# Recognizing an acidic surface on a Lachnospiraceae N-acetyltransferase

A protein surface rich in carboxylates poses a problem of solvation. Aspartate and glutamate interact well with water, and a partner that covers them must compensate for the water it displaces. The site considered here, on an N-acetyltransferase from Lachnospiraceae, mixed such acids with aromatic and aliphatic side chains, so an 84-residue minibinder had to accommodate both kinds of chemistry.

Target sequence, possibly a single domain of the protein: MGKISIVPFDMEYLEDYYRGFSQEIVKYQWPDTFDSIDDARAVLQDFMDEMKREETLLFSVVDENGKFVGSVEMHGLSEDCPELGVWILEQQQGKGYAFEALNYVLDLAREKYGKRKFFYEADIRNEGSNKLLGKLSGNYEITRLETEELVTDSGKELKLRGNILEARHE

Starting binder sequence: RFGGFLSPRQFKRRLAAIRRAAAERGFRVREPSPGALESKTEPAASDLRLLDRVLEEHGPREFETIEALVEFLDEHRSPEDYRR

Predicted structure:
Amino acid sequence: MGKISIVPFDMEYLEDYYRGFSQEIVKYQWPDTFDSIDDARAVLQDFMDEMKREETLLFSVVDENGKFVGSVEMHGLSEDCPELGVWILEQQQGKGYAFEALNYVLDLAREKYGKRKFFYEADIRNEGSNKLLGKLSGNYEITRLETEELVTDSGKELKLRGNILEARHE
Amino acid sequence: RFGGFLSPRQFKRRLAAIRRAAAERGFRVREPSPGALESKTEPAASDLRLLDRVLEEHGPREFETIEALVEFLDEHRSPEDYRR
Repeated sequence: MGKISIVPFDMEYLEDYYRGFSQEIVKYQWPDTFDSIDDARAVLQDFMDEMKREETLLFSVVDENGKFVGSVEMHGLSEDCPELGVWILEQQQGKGYAFEALNYVLDLAREKYGKRKFFYEADIRNEGSNKLLGKLSGNYEITRLETEELVTDSGKELKLRGNILEARHE
Repeated sequence: RFGGFLSPRQFKRRLAAIRRAAAERGFRVREPSPGALESKTEPAASDLRLLDRVLEEHGPREFETIEALVEFLDEHRSPEDYRR
């Protein structure tokens, strides 16, 4: 149900991904914005190659008209506790899309790949992520880890808290 | 440059894979691996192409740290490494 579809990333979405992954989107996340579309292409190509090897899930969130509205990702799929990533275009936030997208890849990881634990990291100041974790706690037991203070290559200061999500229901 | 666009866990995973692939090709890093960080992830195809090209152009080399190896690879990275 819903106004979105979750589809595998394809390079037709490269420009949208590059432009949408803005300074505001990454403000409280580890990755910095891309310096150029060529840098974005390189990173996304590596992720696509990883997806072919079933090491990464890289999905685009698209609306009913096929327009890109965000990305949902899972990295380290061969490990016991793969890492989640999600972001929604600034103008498309607040519509429940991130929660729906995360559940899609979480269900896929549980059902196809047998994963039961997941890592989600966000800056403690990221209110959207805190609300998202609250919604996920309905189906996942969440263990909060210690907050780490980090500085990115661009000088961005972060207060990252890791969270372990463990599936409650089968 | 490798780490600028990756999360800390993604970066560590990629470094472990690069370190293994580099060792297989005769590169040496004197700094001990900090524990058995067991990433079973295969190296990115672009990293493998870069390592093979650098090995062919410069031969196997020794580095004090994994950071030094990565900096050397970054200096030699090329768009050609992503083609295929």

All structures and effects reported here were predicted with a structural model and, though plausible, have not been verified by experiment.

In the starting complex, the binder's N-terminal loop laid Phe5 and Leu6 against a partly nonpolar patch that included target Phe34, Val43 and Phe47. Its first helix ran past target Trp30, His75, Glu79 and Glu83, and a later loop reached target Arg53 and Glu55. Each candidate was a single mutation, chosen by a script and applied to the best design so far.

## The loop beside target Glu55 and the start of the first helix

The first candidate, Thr41→Tyr, replaced a binder loop residue that lay against target Glu55 and hydrogen-bonded to it. Predicted affinity hardly moved, and threonine was retained. The tyrosine touched target Glu50 and Glu55 without the hydrogen bond, so broader contact may simply have offset a lost polar interaction.

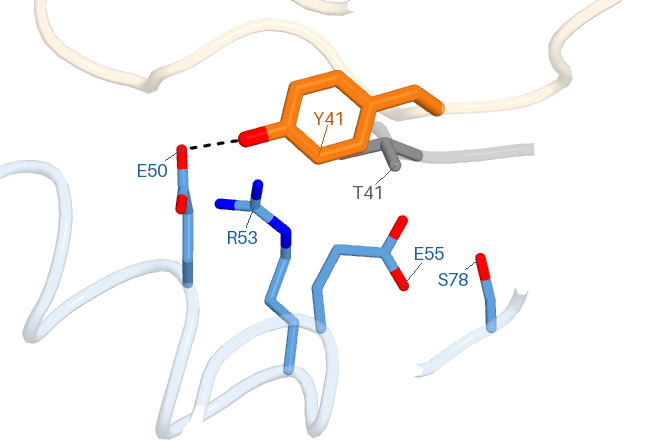
Binder Thr41→Tyr, with the old side chain in gray, the new one in orange, and target Glu50, Arg53, Glu55 and Ser78 in blue. Only one of the repeated predictions is pictured each time, with dashes for its possible hydrogen bonds; the text counts only contacts that most of the models share.

In the first helix, Arg9→Phe changed a residue that hydrogen-bonded to the backbone of target Cys81 and rested on Glu83 and Phe119. The mutation was computed to be unfavorable and was discarded. The binder could no longer be placed reliably, leaving no new contacts to interpret. A phenyl ring cannot donate arginine's hydrogen bond and was probably a poorer neighbor for the glutamate.

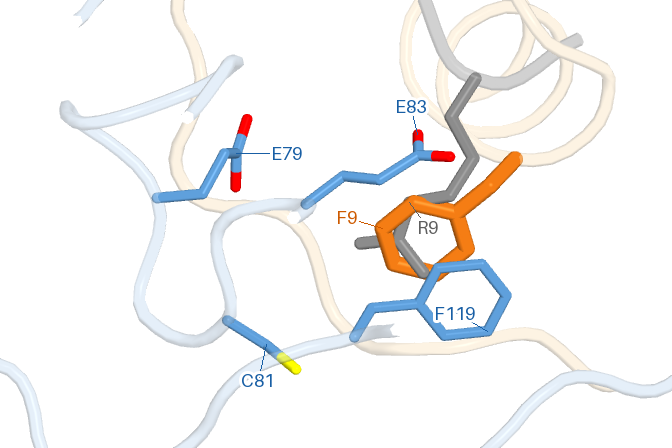
Binder Arg9→Phe, with target Glu79, Cys81, Glu83 and Phe119.

Next door, Pro8→Thr exchanged the proline that sat against target Trp30. This candidate was inferior by the score, and proline stayed. Its position on the target was also uncertain. Proline often suits both an indole face and the first turn of a helix, and the loss of either role could have mattered.

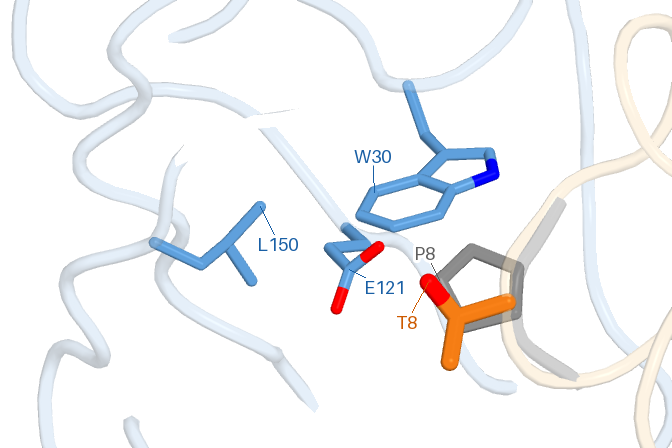
Binder Pro8→Thr, with target Trp30, Glu121 and Leu150.

Thr41→Phe put another ring in place of the threonine bonded to target Glu55. The modelled interaction was about as strong as before, and the starting design remained the best so far. Like tyrosine, phenylalanine lay against target Glu50 and Glu55, which suggested that the tyrosine hydroxyl had added little.

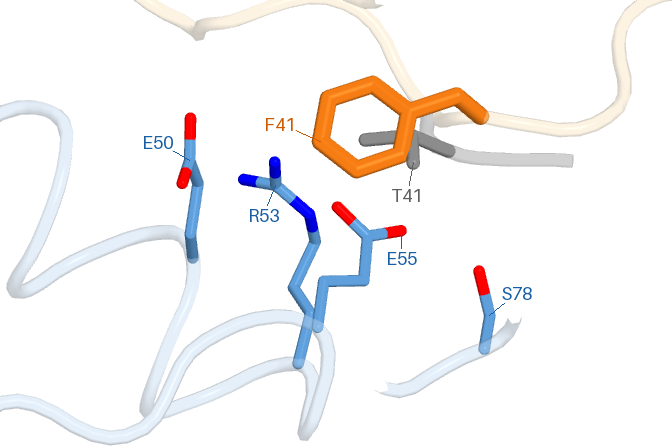
Binder Thr41→Phe, with target Glu50, Arg53, Glu55 and Ser78.

## The chain ends and the third helix

Gly3→Tyr added a side chain to the N-terminal loop, where glycine had only grazed target Trp30. Predicted affinity rose, and the mutation was carried forward. Tyr3 itself found no lasting partner on the target, but binder Phe2 now settled against target Ala42 and Val43. The benefit may have been indirect: replacing a flexible glycine could have favored a loop shape that presented the neighboring ring.

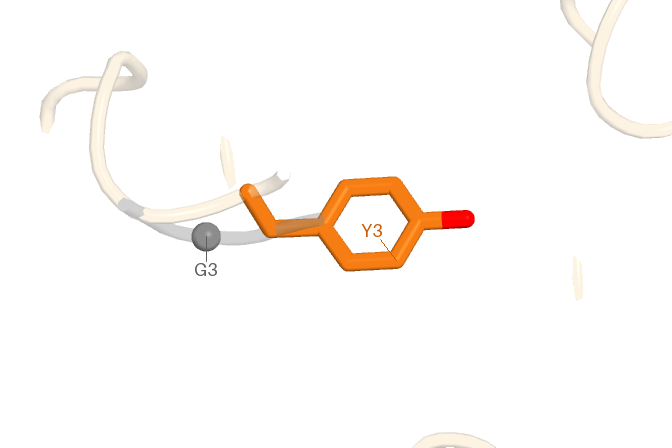
Binder Gly3→Tyr, with no target residue near enough to be drawn.

At the C terminus, Arg84→Tyr replaced a residue that touched target Gln45 and formed a salt bridge with Asp49, while lying near the like charge of Lys52. The exchange was computed to be roughly neutral and was not kept. Tyrosine preserved the Gln45 contact and hydrogen-bonded to Asp49, perhaps balancing the lost attraction with relief from repulsion.

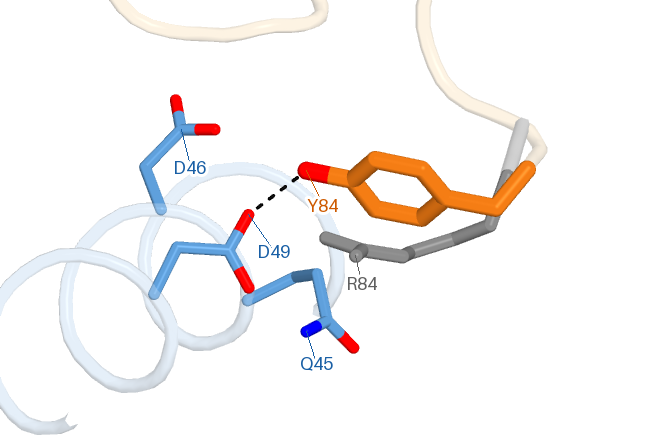
Binder Arg84→Tyr, with target Gln45, Asp46 and Asp49.

Ile66→Leu altered a third-helix residue with no persistent contact to the target. The candidate scored about level with the best design so far and was set aside. Leucine did not engage the target either, and the conservative exchange probably left the interface undisturbed.

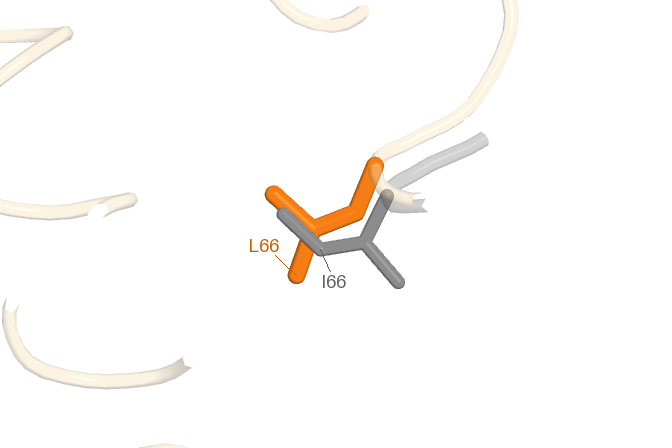
Binder Ile66→Leu, with no target residue within drawing range.

Arg84→Asp reversed the charge of the terminal side chain beside target Gln45, Asp49 and Lys52. Predicted affinity was essentially unchanged, and arginine remained. Aspartate held no steady contact with the target. Together with the tyrosine result, this suggested that the terminal salt bridge brought little net benefit, as is common for ion pairs exposed to water.

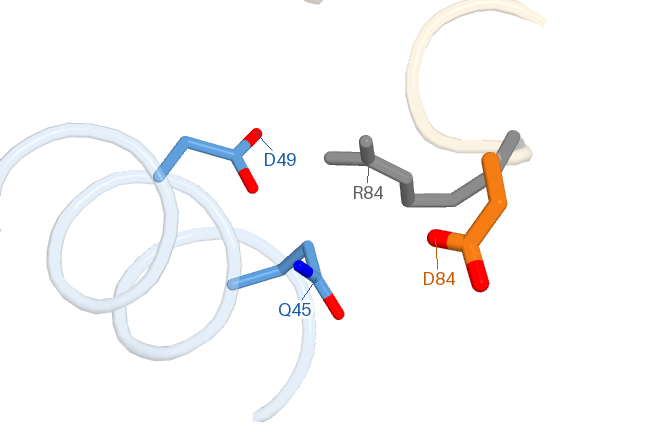
Binder Arg84→Asp, with target Gln45 and Asp49.

## Around target Glu83, Glu79 and Asp46

Just before the first helix, Ser7→Gln lengthened a residue that touched target Trp30 and hydrogen-bonded to Glu83. The mutation was expected neither to help nor to hurt, and serine was kept. Glutamine only brushed target Trp30, Glu83, Leu84 and Gly85, and binder Arg13 lost its salt bridge to target Glu79. The contacts did not explain why these losses were tolerated.

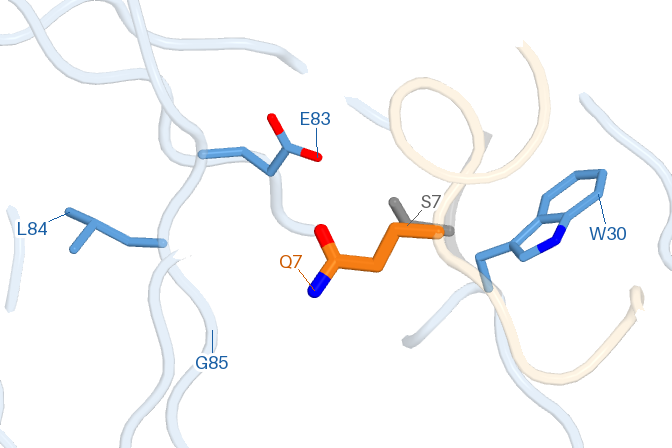
Binder Ser7→Gln, with target Trp30, Glu83, Leu84 and Gly85.

Ser39→His enlarged a loop residue in glancing contact with target Glu79. The modelled interaction stayed much the same, so the mutation was dropped. Histidine's contact with Glu79 was just as marginal, and the larger side chain apparently offered nothing new.

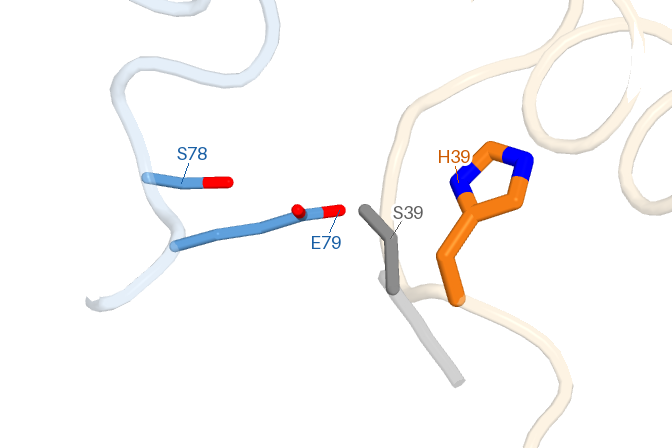
Binder Ser39→His, with target Ser78 and Glu79.

Arg14→Met removed the first-helix charge that paired with target Asp46. Predicted affinity fell, and arginine was retained. Methionine made no lasting target contact, and the bridge from binder Arg13 to target Glu79 also disappeared. Because that bridge had been lost without penalty in Ser7→Gln, the missing Asp46 pairing was the likelier cause.

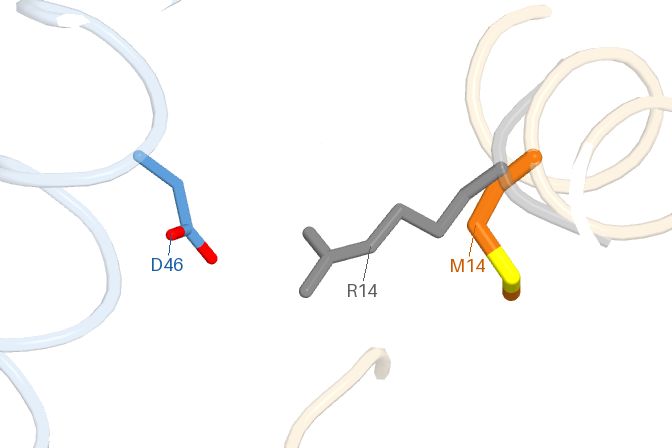
Binder Arg14→Met, with target Asp46.

Arg13→Leu removed the adjacent charge, from a residue that lay against target Gly76 and bridged to Glu79. By the score it made little difference, and it was not adopted. Leucine rested on Glu79, which gained hydrogen bonds from the binder's Lys40 backbone and Thr41, while binder Gln10 lost its bond to target His75. The loop may have compensated by supplying the carboxylate with other partners.

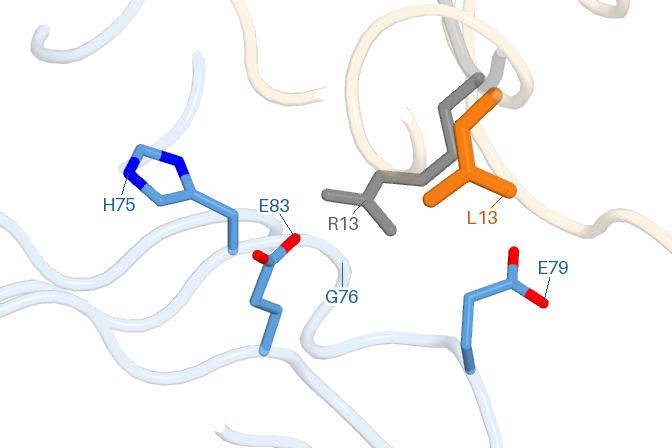
Binder Arg13→Leu, with target His75, Gly76, Glu79 and Glu83.

## The loop facing target Glu50 and Glu55, and the third helix

Thr41→Gln lengthened a side chain that, in the best design so far, only skimmed target Glu55, Ser78 and Glu79. The modelled interaction became much stronger, and Gln41 was carried forward alongside Tyr3. Glutamine hydrogen-bonded to target Glu50 while lying against Glu55, and binder Phe5 gained a contact with target Asp35. A flexible amide probably had the reach and geometry to donate to Glu50, which the aromatic rings had merely touched.

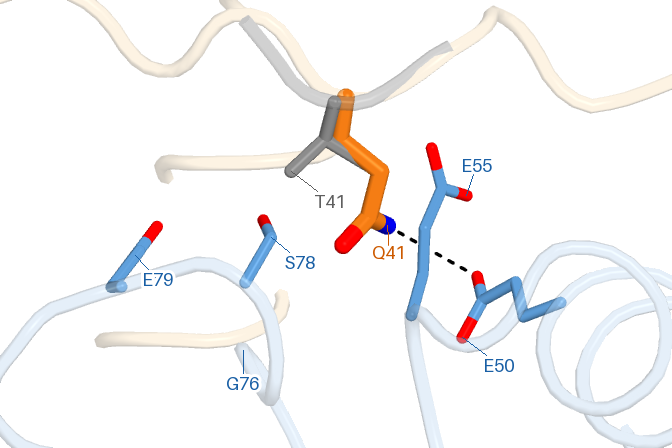
Binder Thr41→Gln, with target Glu50, Glu55, Gly76, Ser78 and Glu79.

Leu69→Phe enlarged a third-helix residue that had no regular partner on the target. The computed effect was negligible, and leucine stayed. Phenylalanine likewise stayed out of the interface, consistent with this part of the helix serving as scaffold.

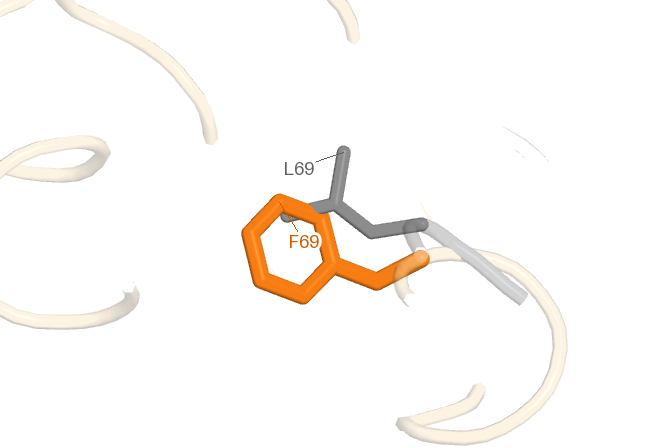
Binder Leu69→Phe, with no target residue close enough to appear.

Gln41→Tyr exchanged the amide that bonded to target Glu50 and touched Glu55 for a phenol. The mutation was expected to hurt and was rejected. Tyrosine hydrogen-bonded to target Glu79 instead. Binder Arg13 lost a salt bridge to target Glu83, and binder Glu42 lost a backbone hydrogen bond to target Glu55, although binder Arg1 gained a bridge to target Asp153. Tyrosine had earlier matched threonine, so its shortfall here plausibly reflected the loss of what glutamine had added.

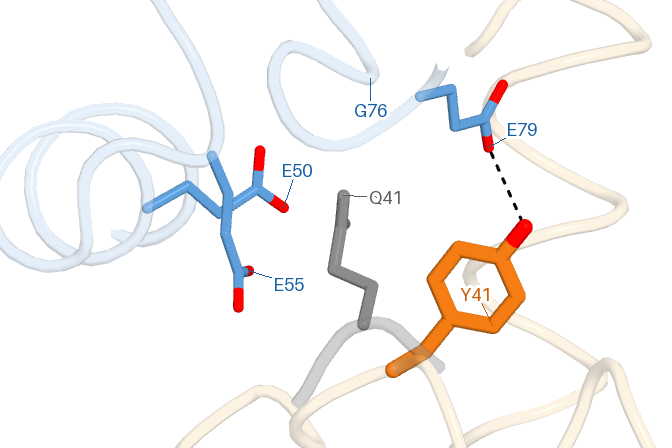
Binder Gln41→Tyr, with target Glu50, Glu55, Gly76 and Glu79.

## The patch around target Phe34

Phe5→Tyr added a hydroxyl to the binder ring that lay among target Asp32, Thr33, Phe34, Asp35, Asp39 and Val43. The mutation was computed to be favorable and joined the best design so far. The ring still met Phe34, Asp39 and Val43, and the residue now hydrogen-bonded to Asp39 and to both the backbone and side chain of Asp35. Binder Ser39 also gained a hydrogen bond to target Glu79. Tyrosine seemed to suit this mixed patch by serving its acids while still covering nonpolar surface.

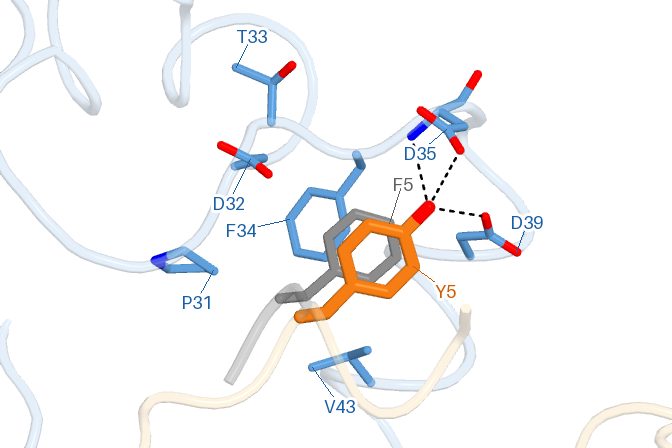
Binder Phe5→Tyr, with target residues including Phe34, Asp35, Asp39 and Val43.

Leu6→Phe enlarged the neighboring residue, which touched target Phe47 and hydrogen-bonded through its backbone to Trp30. The modelled interaction weakened, and leucine was kept. Phenylalanine reached target Tyr17, Phe21, Pro31, Phe34, Val43, Phe47 and Glu73, but the Trp30 bond was gone. Binder Phe2 left target Ala42 and Val43, and binder Tyr5 left target Phe34, while binder Tyr3 moved onto Phe34 and bonded to target Asp39 and the Asp35 backbone. The larger ring appeared to rearrange the loop at a cost that its new contacts did not repay.

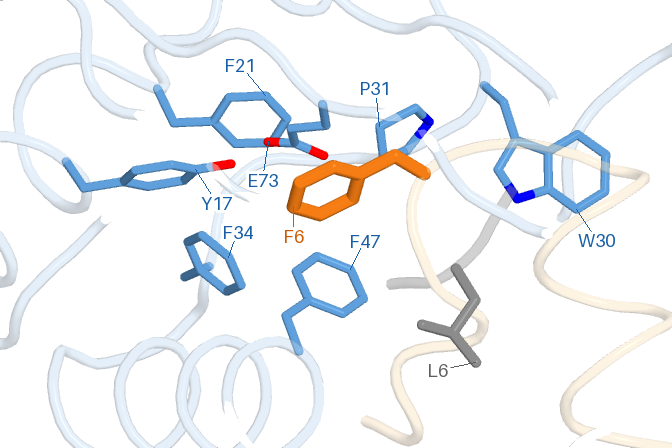
Binder Leu6→Phe, with target Tyr17, Phe21, Trp30, Pro31, Phe34, Phe47 and Glu73.

## The interface as a whole

The best design overall carried Gly3→Tyr/Phe5→Tyr/Thr41→Gln. It was far superior to the starting design by the score, and its interface was predicted with confidence.

Final binder sequence: RFYGYLSPRQFKRRLAAIRRAAAERGFRVREPSPGALESKQEPAASDLRLLDRVLEEHGPREFETIEALVEFLDEHRSPEDYRR

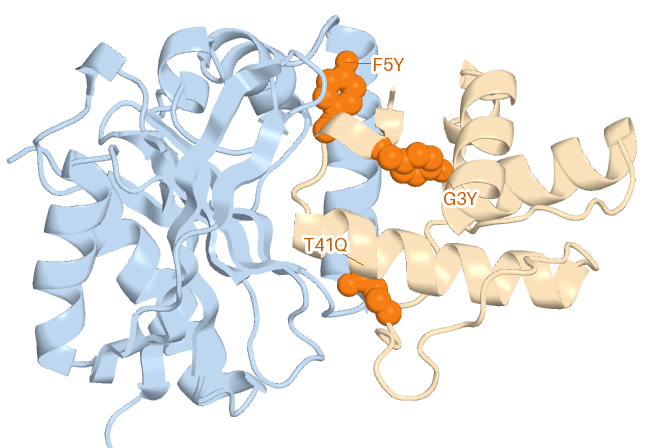
The final complex, with the target in pale blue, the binder in pale orange, and the side chains that differ from the start as orange spheres.

The predictions favored neutral hydrogen-bond donors placed to reach the target's acids: glutamine at binder position 41 for target Glu50, and tyrosine at position 5 for target Asp35 and Asp39. They also preferred tyrosine to glycine at position 3, apparently because it helped binder Phe2 meet target Ala42 and Val43. Among the original binder residues, they favored keeping Leu6 against target Phe47, Pro8 against Trp30, Arg9 beside Glu83 and Phe119, and Arg14 paired with Asp46.

The changes to avoid, by the same predictions, were phenylalanine at binder position 6 or 9, threonine at 8, methionine at 14, and tyrosine in place of Gln41. Positions 7, 13, 39, 66, 69 and 84 tolerated the mutations tried without gaining from them. Even on this acidic surface, the model valued arginine only at particular positions, and it favored well-placed donors over bulk that merely touched more of the target.